# A nanobody against a Flavobacterium HTH cro/C1-type domain-containing protein

The target was an HTH cro/C1-type domain-containing protein from an unclassified Flavobacterium.

Target sequence: MNLFVGYKLKILRKNIGWTQERMSDQLFISQSAYARMENGQSQSWAGHIDNICKIFEIKPEALFKREEEIKSVETGHDEMTQNALLSVYQKIIKKYETQILELEQVIKDLKEDKQ

Starting nanobody, numbered sequentially along the chain: DVQLVESGGGVVQPGGSLRLSCVASGYSVSYLDVGWYRQAPGKEREKVAHILTNGATLYADSAKGRFTISRDESKNTVYLQMNSLRPEDTAAYYCRAYDGRGNPSYWGQGTLVTVSS

A model of the two together, with the target as the first chain:
């Protein structure tokens, strides 16, 4: 759970262009505490769900949904030239798809349901 | 080139109220994420409250229920309404803004709040 939520936080933060420092500042915590959330080394994100949802304009459920988060974020950004933006997004999507599949496999292995 | 000027500080008795103002110039407050910070003598600066461009308000635990952050776009100003003030609220109060364009944040020069009987 912590790895999954941490990964979601990282994607959400980067999509709005914030540094970890700025995110930690808005959550009233240290940068190192926030970095531990993103790295899956802390459950402290649970105490900040309301503020996280306010910052990213999401419902709490979105922190736990696996496959739809990336699509909704991309629909709001078109200020760059279309060709350059599409190329960047395609590379980012491919990288995150690979990371999501890898993390899903780790979660399934930890639950001992699949292998 | 965003400039921030705080005002509204002063001396007030415990239980009293003050309203701080942070007037922005050089950029519209509608596009700024603005926060209030405070620093008591001999202590580290602490985060108090933030208002984001999307309208969301965020509060430190020490401020919840007593302080309200708000924005008035017509005056290009962010306010911090402080109610039920306590001696531990005594500090220099600063506003800080992020313009969302990758620039470093902007700081005001501060306004002093003293809560004393």
């Amino acid at each position: 759970m912590n790895l999954f939520v941490g990964y979601k936080l990282k994607i959400l933060r980067k999509n709005i262009g914030w540094t970890q420092e700025r995110m930690s500042d808005q959550l009233f915590i240290s940068q190192s505490a926030y970095a531990r959330m993103e790295n899956g080394q802390s459950q402290s994100w649970a105490g900040h769900i309301d503020n996280i949802c306010k910052i990213f304009e999401i419902k709490p459920e979105a922190l736990f949904k696996r496959e739809e988060e990336i699509k909704s974020v991309e629909t709001g950004h078109d200020e760059m030239t279309q060709n350059a933006l599409l190329s960047v997004y395609q590379k980012i999507i491919k990288k995150y798809e690979t990371q999501i599949l890898e993390l899903e496999q780790v979660i399934k292995d930890l639950k001992e349901d699949k292998q | 080139d965003v400039q921030l000027v705080e005002s509204g500080g002063g001396v007030v008795q415990p239980g009293g109220s003050l309203r701080l103002s942070c007037v922005a110039s050089g950029y519209s407050v509608s596009y700024l994420d603005v926060g209030w910070y405070r620093q008591a003598p001999g202590k580290e600066r602490e985060k108090v409250a933030h208002i984001l461009t999307n309208g969301a308000t965020l509060y430190a635990d020490s401020a919840k229920g007593r302080f309200t952050i708000s924005r008035d776009e017509s005056k290009n100003t962010v306010y911090l309404q402080m109610n039920s003030l306590r001696p531990e609220d005594t500090a220099a109060y600063y506003c800080r803004a992020y313009d969302g364009r990758g620039n470093p944040s902007y700081w005001g020069q501060g306004t002093l709040v003293t809560v004393s009987s």

All structures and effects described here were computed, not measured.

## Binder CDR2 and CDR3

The first mutant combined L58H and Y98F. Binder Leu58 had rested against target Gln26, Phe28, Asn51, Lys54 and Ile55, and binder Tyr98 against target Arg22. The mutant scored below the starting design, which remained the reference. It could not be placed reliably on the target. Polar histidine may have suited the partly hydrophobic patch poorly, or the tyrosine hydroxyl may have been missed.

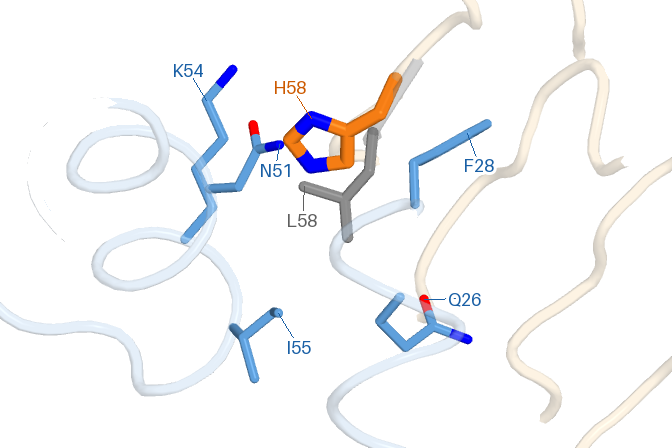
L58H beside target Gln26, Phe28, Asn51, Lys54 and Ile55, with the old side chain gray, the new one orange and target residues blue. In every panel, a dashed line is a polar contact in that particular model; the text goes by what most predictions agree on, which may be fewer bonds.

L52E replaced a leucine lying against target Ile55, and G100V a glycine with no lasting contact. Predicted binding was weaker, and no dependable pose emerged. A carboxylate beside isoleucine would be unfavorable, although valine could also have restricted CDR3.

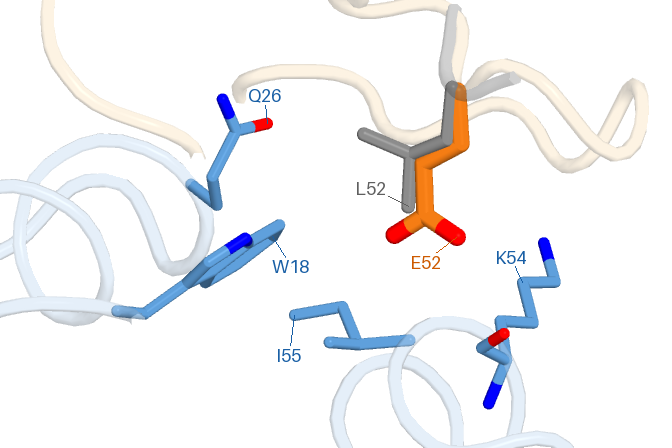
L52E, laid onto the earlier pose, near target Trp18, Gln26, Lys54 and Ile55.

R101S and G102Y changed CDR3 residues that had no stable hold on the target. Computed binding went up, and this mutant became the reference. Binder Ser101 hydrogen-bonded to the backbone of target Ile16, while the backbones of binder Gly100 and Tyr102 bonded to target Arg22. Removing a positive charge near that arginine may have let the loop settle, but neither mutation was tested alone.

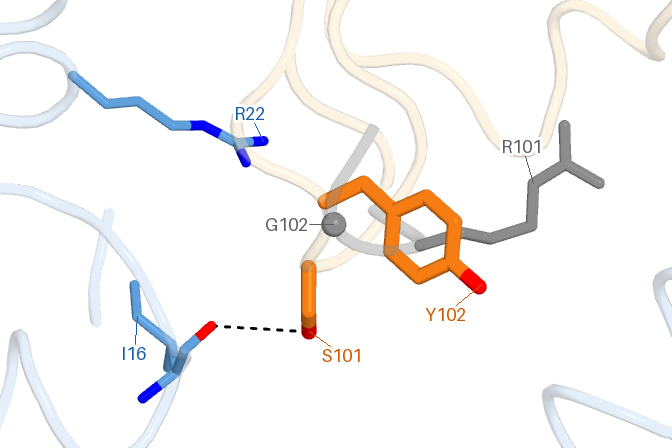
R101S and G102Y with target Ile16 and Arg22, the old binder laid onto the new pose.

## Binder CDR1 and the neighboring loops

Y27H altered a tyrosine that only grazed target Glu104 and Lys108, while L52F enlarged the leucine beside target Ile55. The modelled interaction got weaker. His27 found no regular partner, and Phe52 lay against target Trp18 and Gln26 in a shifted pose. Binder Arg96 gained a salt bridge to target Glu21 and binder Lys47 a bond to target Gln26, but binder His50 and Asn54 lost their bonds to the target backbone. The larger ring may have displaced CDR2.

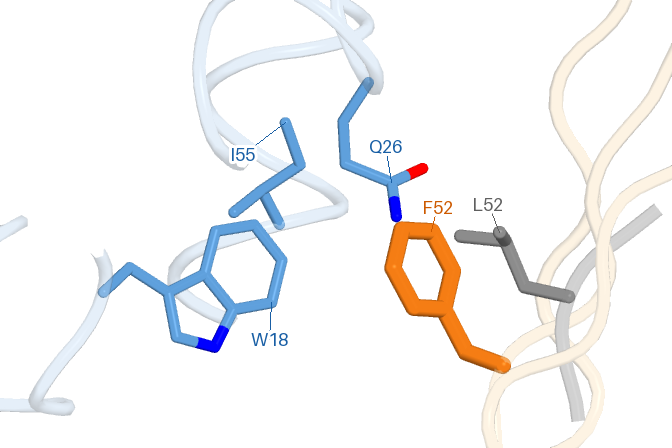
L52F among target Trp18, Gln26 and Ile55.

The next mutant carried Y31W and G100D. Binder Tyr31 had no consistent contact, whereas Gly100 bonded through its backbone to target Arg22. This pair scored below the reference. The pose moved, with Trp31 against target Lys94 and Asp100 forming salt bridges to target Arg22 and Lys91, while binder Ser101 lost its bond to target Ile16. The new charge pairs apparently did not repay the rearrangement.

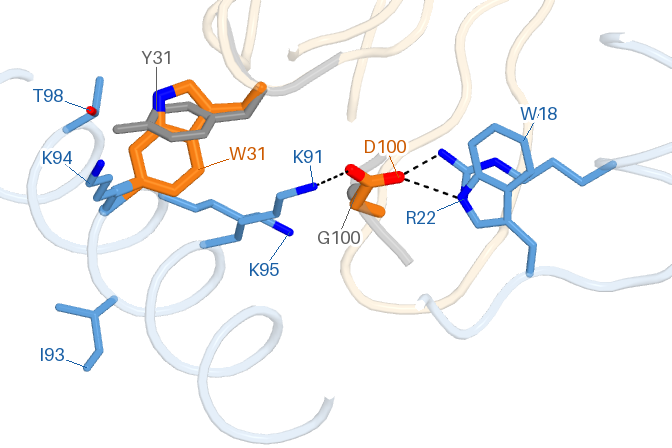
G100D and Y31W near target Arg22, Lys91 and Lys94, the old binder laid onto the new pose.

L58F put a ring in place of the leucine on the target's Phe28–Ile55 patch, and D99G removed an aspartate without a steady partner. Predicted binding was essentially unchanged, and the reference was kept. Phe58 retained the leucine's contacts except target Gln26, and Gly99 touched nothing consistently. A bond to the backbone of target Asp25 passed from binder His50 to Lys47. The patch seemed to tolerate phenylalanine.

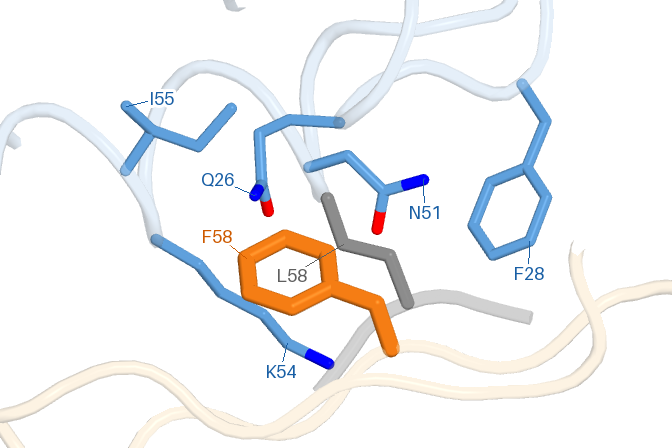
L58F with target Gln26, Phe28, Asn51, Lys54 and Ile55.

## Binder Tyr98 and target Arg22

In the reference, binder Tyr98 lay against target Arg22 and hydrogen-bonded to target Asp25. Y98R was paired with Y31F, at a position still lacking firm contact. Computed binding went down, and the binder's placement became uncertain. Arginine might reach Asp25, but it would also bring like charge close to Arg22.

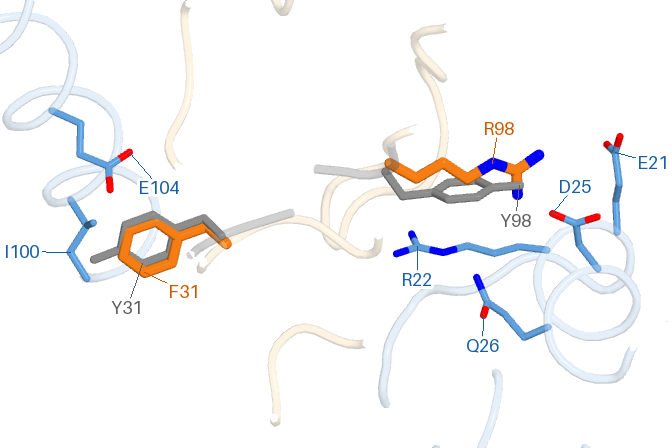
Y98R and Y31F, laid onto the earlier pose, near target Arg22, Asp25, Ile100 and Glu104.

Y31F and Y98F together removed the hydroxyls from the same two tyrosines and kept their rings. The modelled interaction again weakened, with no trustworthy pose. Since only Tyr98 had a steady hydrogen bond, to target Asp25, its hydroxyl was the likelier loss.

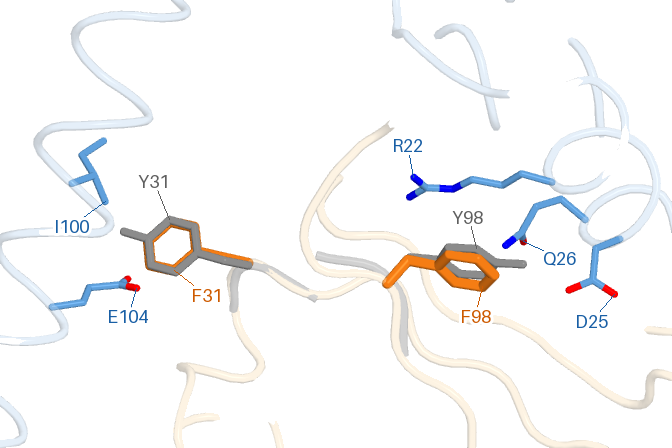
Y98F and Y31F, laid onto the earlier pose, near target Arg22, Asp25, Ile100 and Glu104.

Y98H came next, with N54G. Binder Asn54 had contacted target Glu57 and hydrogen-bonded both to it and to the backbone of target Lys54. The mutant scored far below the reference and had no well-defined position. Glycine could not replace those side-chain bonds, so the pair may have loosened separate anchors at once.

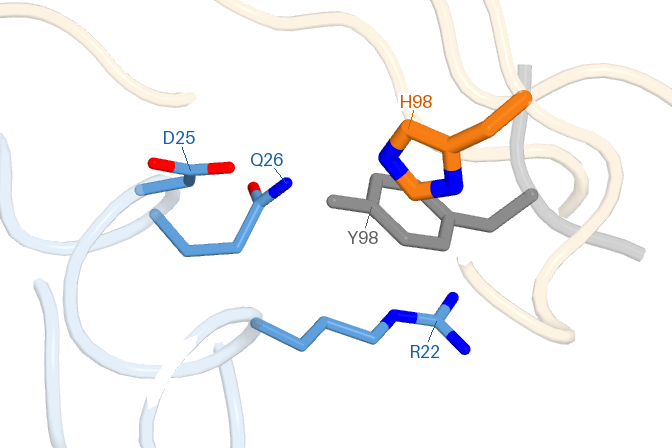
Y98H beside target Arg22, Asp25 and Gln26.

## The center and rim of the interface

S28R changed a CDR1 serine with no regular contact, and L58W enlarged the leucine on the target's Phe28–Ile55 patch. Predicted binding was much weaker, and the complex could not be modelled with confidence. Tryptophan may have exceeded the space that accepted phenylalanine, though the added arginine could also have contributed.

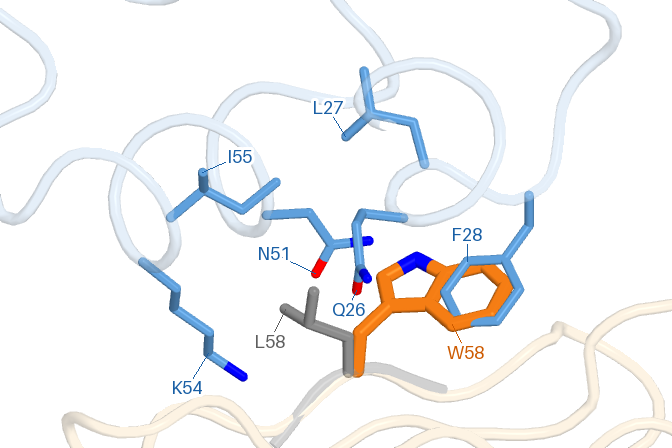
L58W, laid onto the earlier pose, with target Gln26, Phe28, Asn51, Lys54 and Ile55.

A56L replaced an alanine touching target Lys54, and S101D the serine bonded to the backbone of target Ile16. Computed binding fell sharply, leaving no reliable pose. Leucine may have crowded the lysine, and aspartate could not donate a hydrogen bond to a backbone carbonyl as serine can.

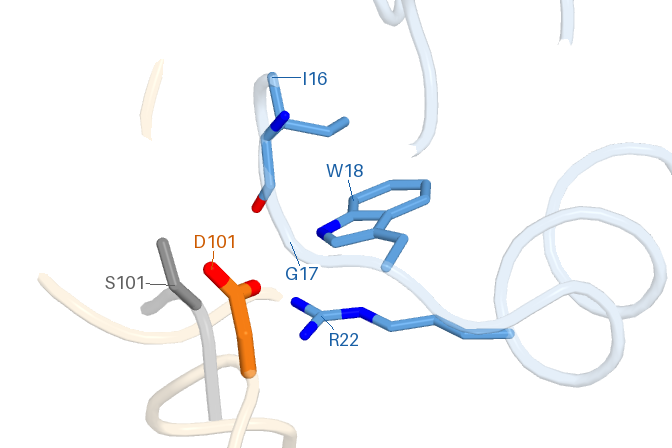
S101D, laid onto the earlier pose, near target Ile16, Gly17, Trp18 and Arg22.

G26E altered a glycine that just brushed target Lys108, while Y98L replaced the tyrosine engaging target Arg22 and Asp25. The modelled interaction became much weaker, and no convincing arrangement was found. Leucine offered neither a flat ring nor a hydroxyl, and losing the glycine may have strained CDR1.

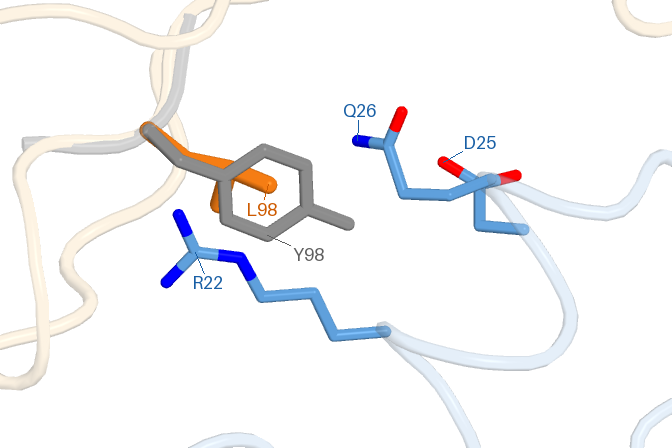
Y98L, laid onto the earlier pose, with target Arg22, Asp25 and Gln26.

Y27F trimmed the tyrosine at the fringe of target Glu104 and Lys108, and D33T removed the aspartate that formed a salt bridge with target Arg22. This mutant scored far below the reference, with its pose unresolved. Loss of the charge pair was the more plausible cause.

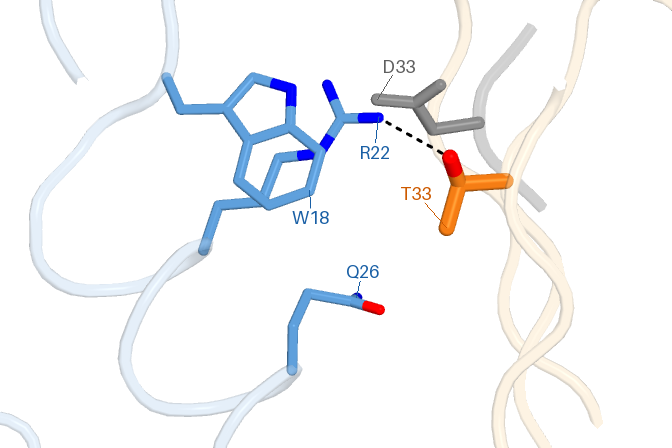
D33T near target Trp18, Arg22 and Gln26.

Y31R, at the unengaged CDR1 position, accompanied a return to Y98H, at the tyrosine contacting target Arg22 and Asp25. Predicted binding was weaker. Arg31 found no steady partner, and binder Leu52 gained contact with target Trp18. His98 still lay against Arg22 but made no bond to Asp25, suggesting that the shorter side chain did only part of tyrosine's job.

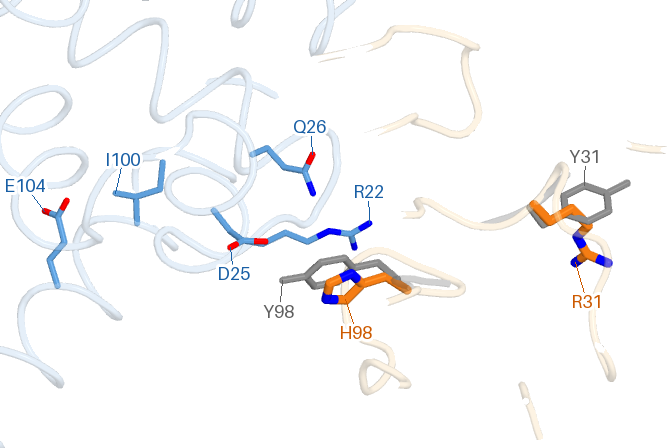
Y98H and Y31R near target Arg22, Asp25, Ile100 and Glu104.

## Binder positions 58, 99 and their surroundings

L58F, on the target's Phe28–Ile55 patch, was next combined with D99L, at the aspartate lacking a stable contact. Computed binding rose greatly, and this mutant became the reference. Phe58 kept all the leucine's partners, and Leu99 settled against target Leu101 and Glu102. Binder Asp1 and Tyr27 gained hydrogen bonds to target Gln105, although the bonds from binder His50 to target Asp25 and binder Ser101 to target Ile16 disappeared.

The earlier L58F mutant differed only in having glycine at 99, so leucine there accounted for the advantage over it. Merely removing the acid had not been enough. A hydrophobic side chain probably helped draw in the target's C-terminal helix.

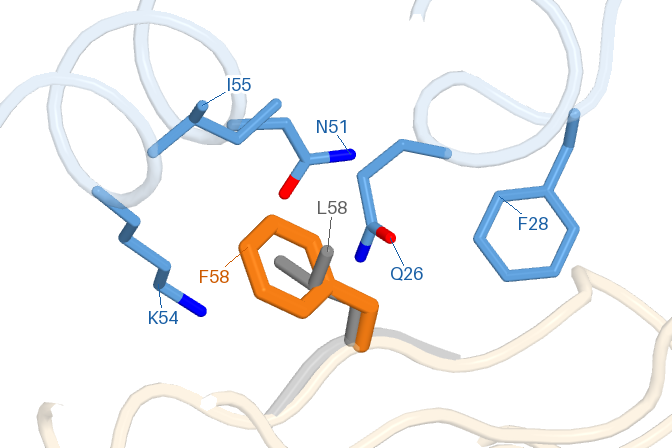
L58F with target Gln26, Phe28, Asn51, Lys54 and Ile55, the old binder laid onto the new pose.

Y27V shortened a tyrosine that now touched target Leu101 and bonded to target Gln105, while N103M replaced an asparagine in faint contact with target Gly17 and Thr19. The mutant scored about level with the reference and was not adopted. Val27 kept the Leu101 contact but not the hydrogen bond. Met103 lay along target Glu102, Gln105 and Val106, with a backbone bond to Glu102. Binder Ser101 regained target Ile16 but lost a bond to Glu102, and binder Asp1 and Lys47 also gave up bonds. Gains and losses seemed to cancel.

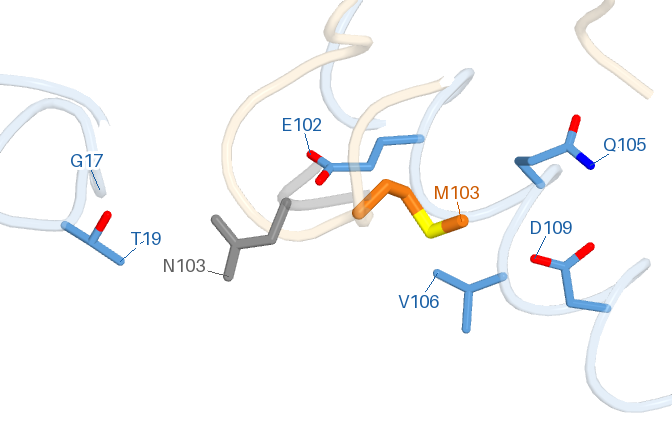
N103M with target Gly17, Thr19, Glu102, Gln105, Val106 and Asp109.

## The interface as a whole

The best design carried L58F, D99L, R101S and G102Y. It scored far above the start, although its predicted interface was only moderately confident.

Final sequence: DVQLVESGGGVVQPGGSLRLSCVASGYSVSYLDVGWYRQAPGKEREKVAHILTNGATFYADSAKGRFTISRDESKNTVYLQMNSLRPEDTAAYYCRAYLGSYNPSYWGQGTLVTVSS

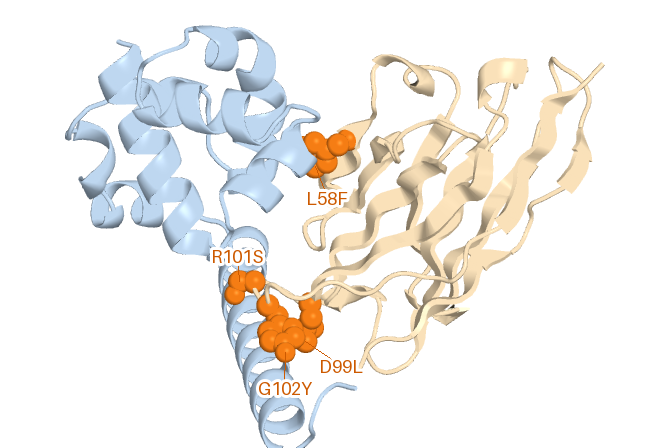
The final complex, with the target pale blue, the binder pale orange and side chains that differ from the start as orange spheres.

The predictions favored polar partners for target Arg22 and Asp25: binder Asp33 and Tyr98 at the arginine, and binder Tyr37, Lys47 and Arg96 at the aspartate. Around target Phe28 and Ile55, they favored moderate hydrophobic bulk, with leucine at binder 52 and leucine or phenylalanine at 58, beside a small Ala56 and a hydrogen-bonding Asn54. Along the target's C-terminal helix, they favored binder Leu99 against Leu101 and Glu102, supported by Tyr31, Ser101 and Tyr102.

Mutants that replaced binder Asp33, Asn54 or Tyr98 all had weaker predicted binding. So did those with glutamate or phenylalanine at 52, histidine or tryptophan at 58, leucine at 56, valine or aspartate at 100, or aspartate at 101. Because mutations came in pairs, these are changes to be wary of, not individually proven faults.